# Mutating an antibody Fv against an Anaerolineales monooxygenase

The surface this antibody covered was a mostly helical stretch, plus the loop that follows it, on an antibiotic biosynthesis monooxygenase from an Anaerolineales bacterium. All structures and binding effects here came from computer prediction, not measurement.

Target sequence: MYGTIAKVTAQPDKIEALRALAARLELAPGQIARYVYRMDANPQEYMLVAVFENRAAYQANATSPAQHKRFMELRSLLTADPEWHDGDIVDSQVQ

Starting Fv: VH: EVQLVESGGSVVQPGRALRLSCAASGITFSDYNMYWVRQAPGKGLEWLGVILNIASKTYYADSVKGRFTISRDNSKNTLYLQMNSLRIEDTAVYYCAKSLYKNNPHSREMAVWGQGTTVTVSS VL: QSVLTQPRSVSGSPGQSVTISCTGTSSDIIWADFVSWYQQHPGKAPKFMIYDAIKRPSGVPDRFSGSKSGNTASLIISGLQAEDEADYYCSSVTDDGLVVFGGGTQLTVL

H: and L: mark the antibody's heavy and light chains, each numbered sequentially; unprefixed residues are the target's. Initially, CDR-H2 sat over Gln59 and Thr63, CDR-H3 reached His68, Phe71, Asp81 and Trp84, and the light chain covered Met72 and Arg75. Each round mutated the parent sequence, meaning the best design so far.

## Round 1

Mutating L:Thr94 to Leu and L:Gly97 to Thr in CDR-L3 left predicted binding about the same, so the parent stayed. L:Leu94 only grazed His68, like its predecessor. L:Thr97 packed against Pro65 and His68 where glycine had offered little, but L:Asp95 lost touch with Lys69.

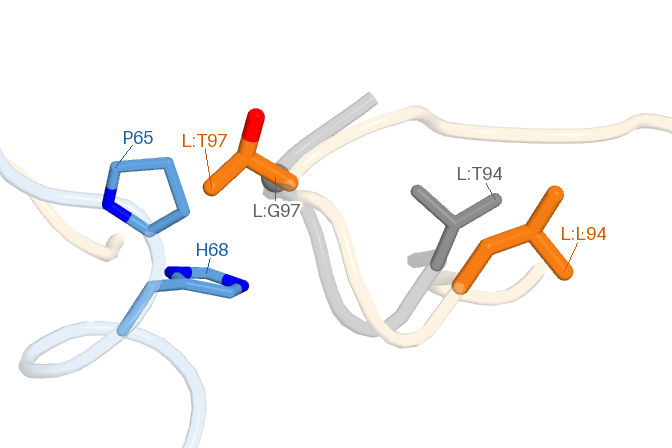
L:Gly97 to Thr and L:Thr94 to Leu near Pro65 and His68, with old side chains gray, new ones orange and target residues blue. Dashes in these pictures mark polar contacts in a single prediction; the text follows the consensus of the predictions, so the two can differ.

## Round 2

Swapped into the parent sequence, H:Lys57 to Arg in CDR-H2 made no appreciable difference to modelled binding and was not kept. Both long, positive side chains lay against Thr63.

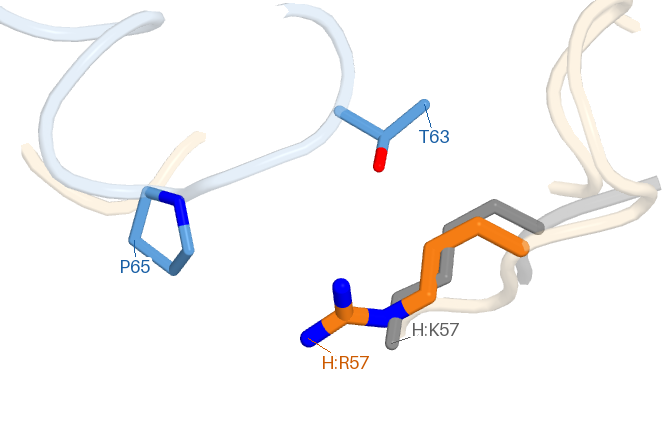
H:Lys57 to Arg, with Thr63 and Pro65.

## Round 3

Carrying H:Tyr101 to Gly in CDR-H3, the antibody was predicted to bind like the parent, which was retained. Glycine gave up the ring's packing on Asp81, suggesting that this contact contributed little.

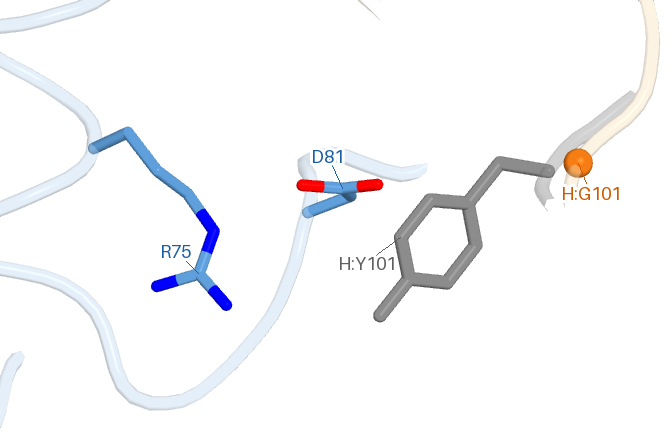
H:Tyr101 to Gly, with Arg75 and Asp81.

## Round 4

The H:Tyr101 to Arg variant was expected to bind about as strongly, and was also set aside. Arginine formed a salt bridge with Asp81 but approached the positive Arg75, while H:Asn104 lost its hydrogen bond to Asp81. Gains and losses may have cancelled.

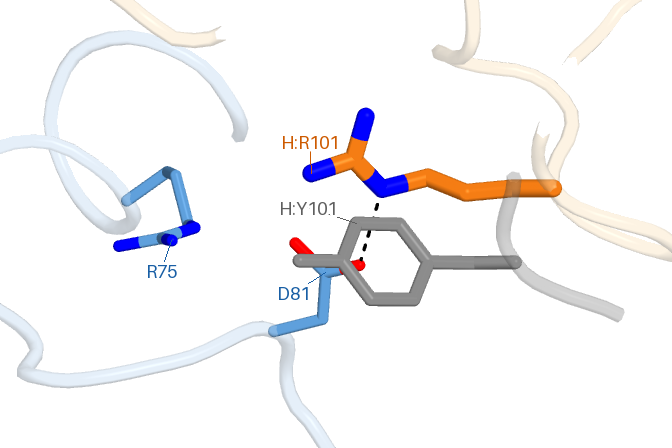
H:Tyr101 to Arg, with Arg75 and Asp81.

## Round 5

H:Ile54 to Phe with H:Arg108 to Pro rendered the antibody a weaker predicted binder, and both were dropped. In CDR-H2, phenylalanine extended the packing on Gln59 and Thr63 to Tyr58 and Ala62. In CDR-H3, proline lost arginine's contact with His68 and may have constrained the loop.

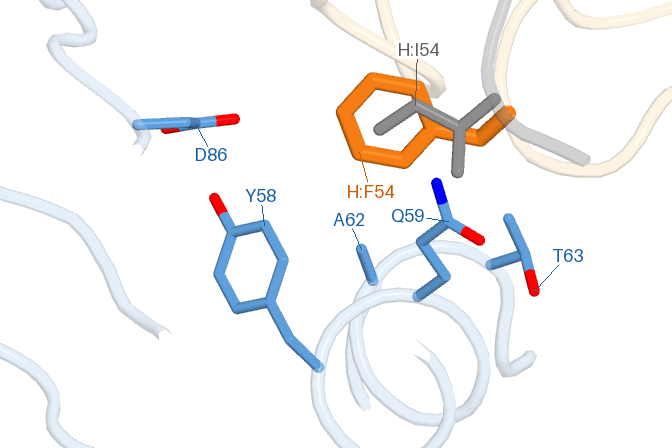
H:Ile54 to Phe, with Tyr58, Gln59, Ala62 and Thr63.

## Round 6

Introduced together, H:Tyr101 to Trp, H:Asn104 to Tyr, L:Asp95 to Arg and L:Asp96 to Ile severely impaired computed binding and were discarded. No reliable pose emerged, so explanations are guesses. H:Asn104 had hydrogen-bonded to Asp81, and an arginine replacing L:Asp95 might have been repelled by Lys69.

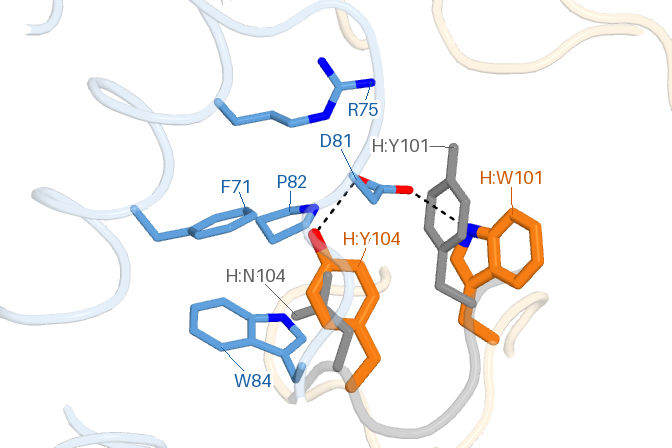
H:Asn104 to Tyr and H:Tyr101 to Trp, with Arg75, Asp81 and Trp84.

## Round 7

Carrying H:Pro105 to Asn, L:Asp33 to Tyr, L:Phe34 to Tyr and L:Gly97 to Leu, the antibody bound worse in the model, so the parent stayed. H:Asn105 hydrogen-bonded to the Ala62 backbone, L:Tyr33 packed on Arg75 and Ser76, and L:Leu97 met His68. However, L:Tyr34 in CDR-L1 left Met72 and Arg75 to hydrogen-bond with Asp81, and H:Leu52 came off Thr63. The new contacts apparently did not repay those displaced.

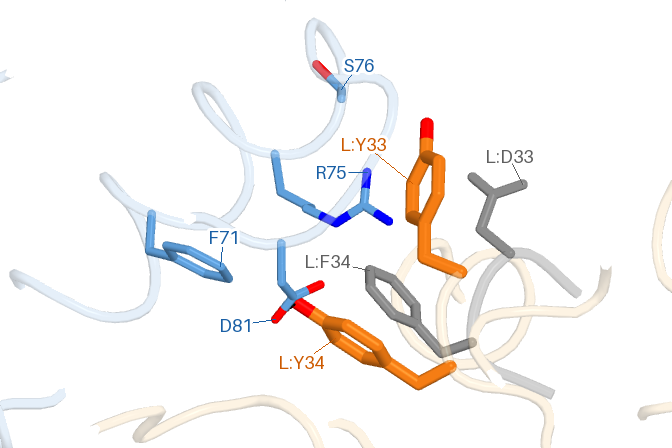
L:Phe34 to Tyr and L:Asp33 to Tyr near Arg75, Ser76 and Asp81, with the old binder laid onto the new pose.

## Round 8

The variant with H:Tyr59 to Lys and L:Phe34 to Thr was predicted to bind far less strongly and was rejected. Lysine lost tyrosine's hydrogen bond to the Thr63 backbone, while the small threonine reached Met72 but not Arg75. Either loss could have been responsible.

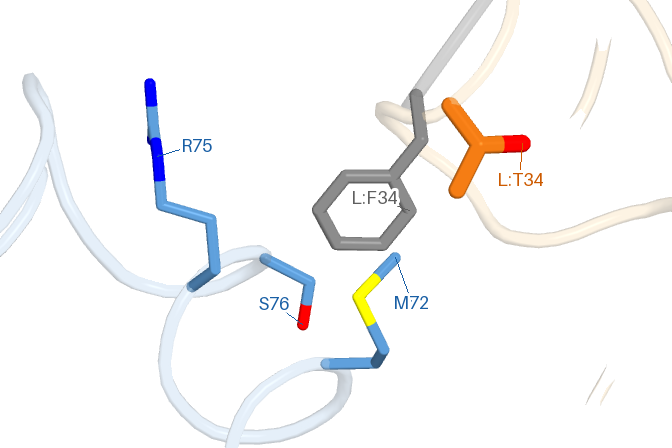
L:Phe34 to Thr, with Met72, Arg75 and Ser76.

## Round 9

H:Lys57 to Ile with H:Arg108 to Pro made the antibody a poorer modelled binder, and neither was kept. Isoleucine still touched Thr63. As in round 5, proline left His68 and H:Asn104 came off Trp84, making the shared proline the likelier culprit.

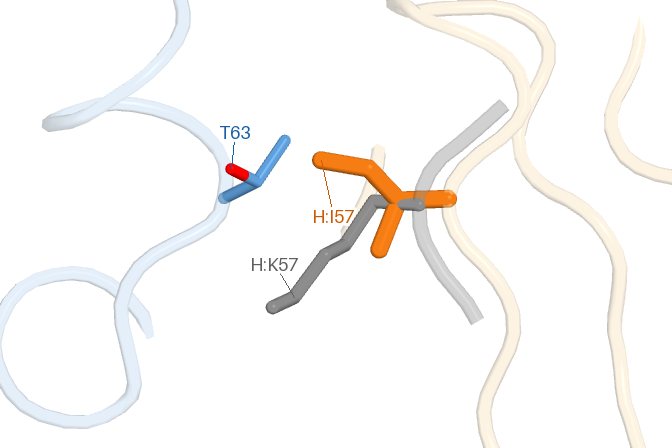
H:Lys57 to Ile, with Thr63.

## Round 10

Placed in the parent sequence, H:Tyr59 to Trp and L:Phe34 to Ser sharply reduced predicted binding and were abandoned. The model found no convincing pose. Presumably tryptophan could not reproduce the hydroxyl's bond to Thr63, serine was too small to cover Met72 and Arg75, or both.

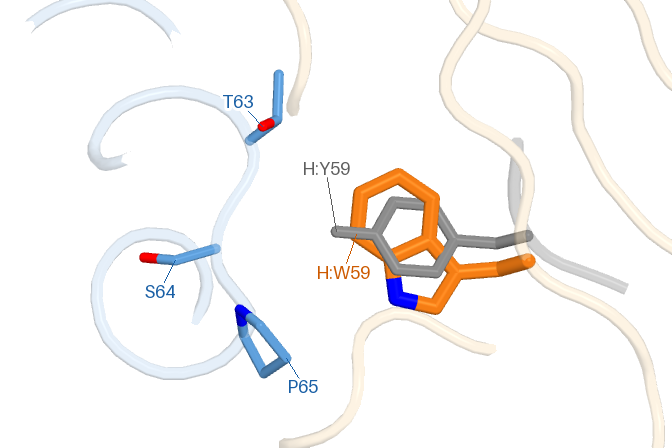
H:Tyr59 to Trp, with Thr63, Ser64 and Pro65.

## Round 11

Carrying H:Leu52 to Tyr and L:Phe34 to Tyr, the antibody was computed to bind far worse, leaving the parent in place. H:Tyr52 still packed on Thr63, and L:Tyr34 kept Met72 and Arg75 while adding a hydrogen bond to the Met72 backbone. H:His106 lost its bond to Ala62, but that had been tolerated before, so the contacts did not explain the drop.

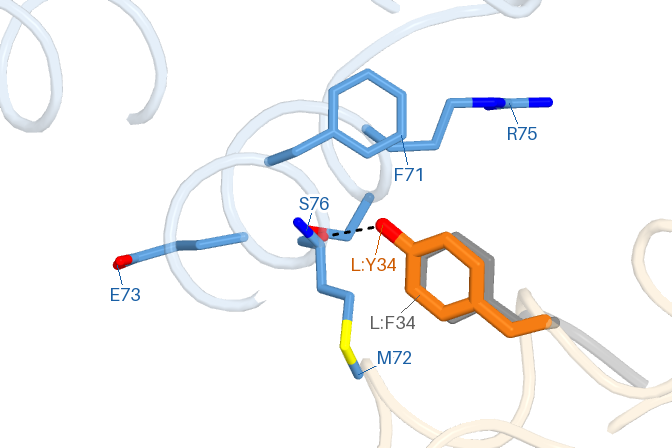
L:Phe34 to Tyr, with Met72, Arg75 and Ser76.

## Round 12

The variant with H:Lys57 to Ser and L:Gly97 to Phe was expected to bind more strongly and became the parent sequence. Serine stayed against Thr63. Phenylalanine spread across Thr63, Ser64 and His68, plausibly filling space that glycine had left empty. H:Asn103 also gained a hydrogen bond to Asp86.

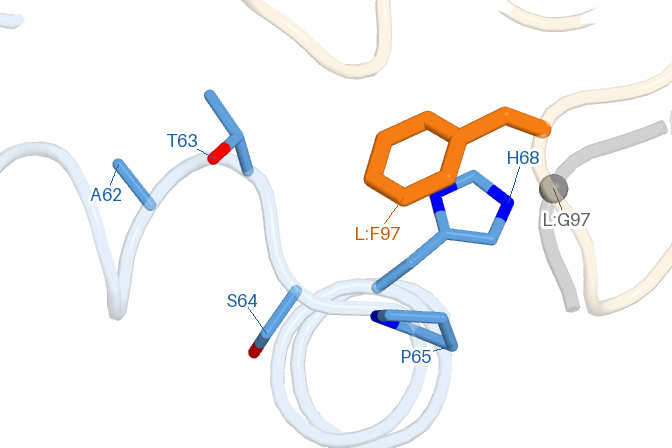
L:Gly97 to Phe, with Thr63, Ser64, Pro65 and His68.

## Round 13

Reverting H:Ser57 to Lys rendered the antibody a better predicted binder and was carried forward. Both residues touched Thr63, so the contacts said little about why, although H:Tyr59 now packed on Pro65. With L:Phe97 the only remaining difference from the start, the previous gain could be credited to that ring.

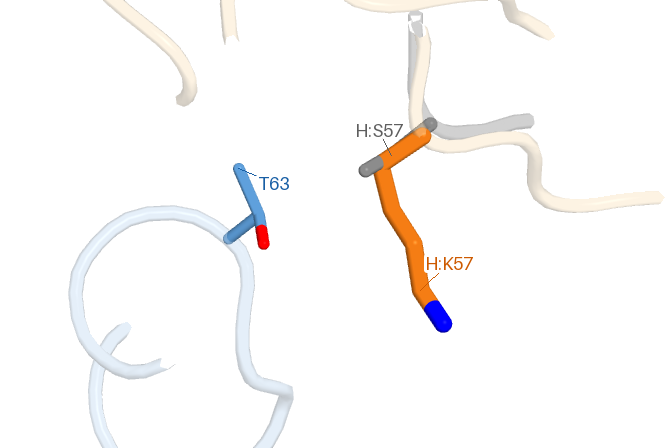
H:Ser57 to Lys, with Thr63.

## Round 14

Swapped into the parent sequence, H:Tyr101 to Thr, L:Ile30 to Val, L:Val93 to Glu and L:Asp96 to Ser boosted modelled binding, and all were kept. In CDR-L3, marginal contacts became specific ones: L:Glu93 hydrogen-bonded to His68, and L:Ser96 bonded to the Pro65 backbone while packing on Pro65 and His68. H:Thr101 merely brushed Asp81, and L:Val30 stayed peripheral near Ser76. H:Asn104 and H:His106 also gained contacts with Trp84. The new hydrogen bonds were a plausible cause, but no mutation was isolated.

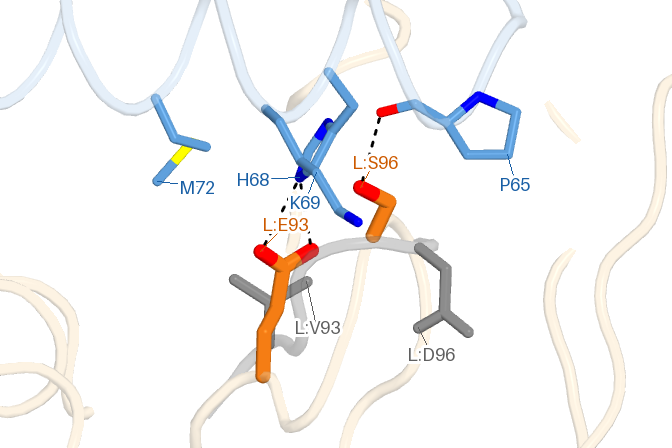
L:Asp96 to Ser and L:Val93 to Glu, with Pro65, His68, Lys69 and Met72.

## Round 15

Carrying H:Leu52 to Pro, H:Tyr59 to Phe, H:Ser107 to Ala and H:Arg108 to Lys, the antibody was predicted to bind far worse, and the set was rejected. Proline lost Thr63, and phenylalanine lacked the hydroxyl for the backbone bond there. H:Ala107 remained marginal near Asp81. H:Arg108 had by now been packing on Met72 and forming a salt bridge with Asp81; lysine did neither, despite sharing its charge.

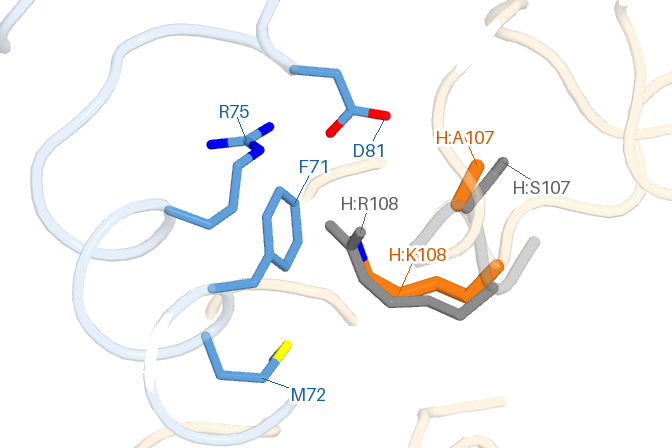
H:Arg108 to Lys and H:Ser107 to Ala, with Met72, Arg75 and Asp81.

## Round 16

The variant combining H:Ile54 to Phe, H:Ala55 to Ser, L:Phe34 to Tyr and L:Ser96 to Leu bound far less strongly in the model and was dropped. H:Phe54 again reached Tyr58 and Ala62, H:Ser55 only skimmed Gln59, and L:Tyr34 added a bond to the Ser76 backbone. L:Leu96, however, lost serine's bond to Pro65, and CDR-H3 lost contacts with Trp84, which may have outweighed the additions.

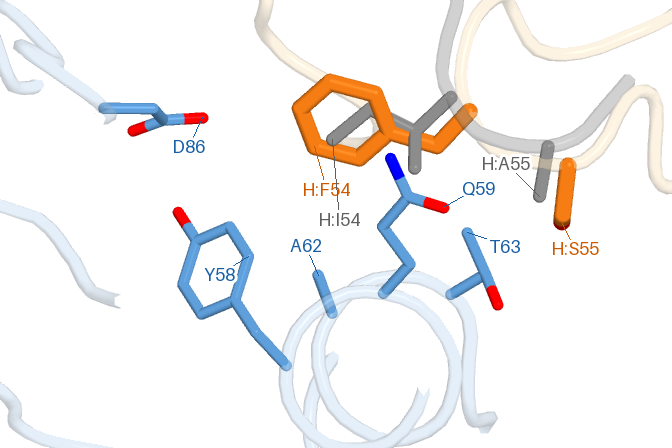
H:Ile54 to Phe and H:Ala55 to Ser, with Tyr58, Gln59, Ala62 and Thr63.

## Round 17

L:Ser96 to Thr alone made the antibody a weaker predicted binder, so serine stayed. Threonine retained a hydroxyl, yet lost the Pro65 hydrogen bond and most of the packing on Pro65 and His68. Its extra methyl group probably prevented a close fit.

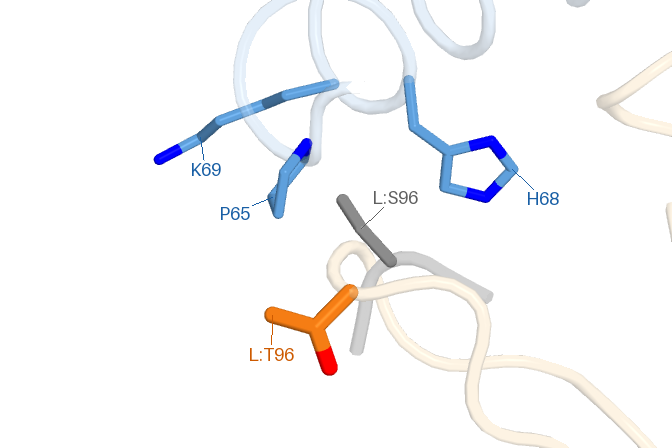
L:Ser96 to Thr, with Pro65, His68 and Lys69.

## What this target wants

The best design came from round 14. It carried H:Thr101, L:Val30, L:Glu93, L:Ser96 and L:Phe97, and was predicted to bind far better than the start, with a confidently modelled interface.

Final Fv: VH: EVQLVESGGSVVQPGRALRLSCAASGITFSDYNMYWVRQAPGKGLEWLGVILNIASKTYYADSVKGRFTISRDNSKNTLYLQMNSLRIEDTAVYYCAKSLTKNNPHSREMAVWGQGTTVTVSS VL: QSVLTQPRSVSGSPGQSVTISCTGTSSDIVWADFVSWYQQHPGKAPKFMIYDAIKRPSGVPDRFSGSKSGNTASLIISGLQAEDEADYYCSSETDSFLVVFGGGTQLTVL

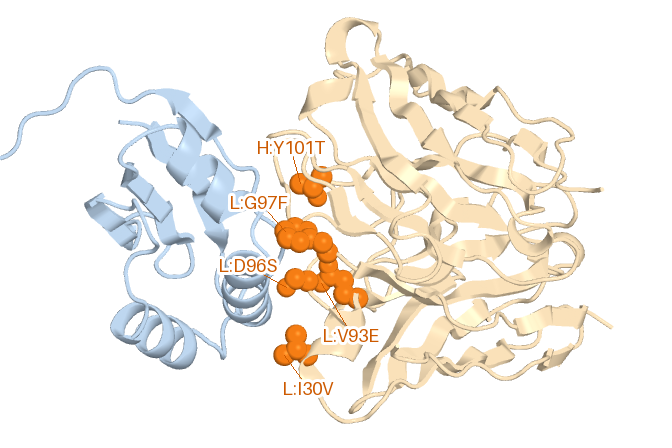
The final complex, with the target pale blue, the binder pale orange and side chains that differ from the start as orange spheres.

The predictions favored close coverage of the patch from Thr63 to His68: an aromatic ring at L:97, a small serine at L:96 and, less certainly, a glutamate at L:93 to hydrogen-bond with His68. At H:57, lysine beat serine, and arginine had done about as well as lysine.

They also favored keeping H:Tyr59 for its bond to the Thr63 backbone, L:Phe34 over Met72 and Arg75, and H:Arg108 between Met72 and Asp81. Every replacement of these came in a poorer design, though always alongside other mutations, as did those of H:Leu52 and H:Ile54. H:Asn104 and H:His106 held the region around Asp81, Trp84 and His68, while L:Asp52 and L:Asp95 paired with Arg75 and Lys69. H:101 was comparatively permissive.

The models argued against a side chain bulkier than serine at L:96, proline at H:108, and trading established contacts for new ones. Extra hydrogen bonds from L:Tyr34, or wider packing from H:Phe54, never came with better predicted binding.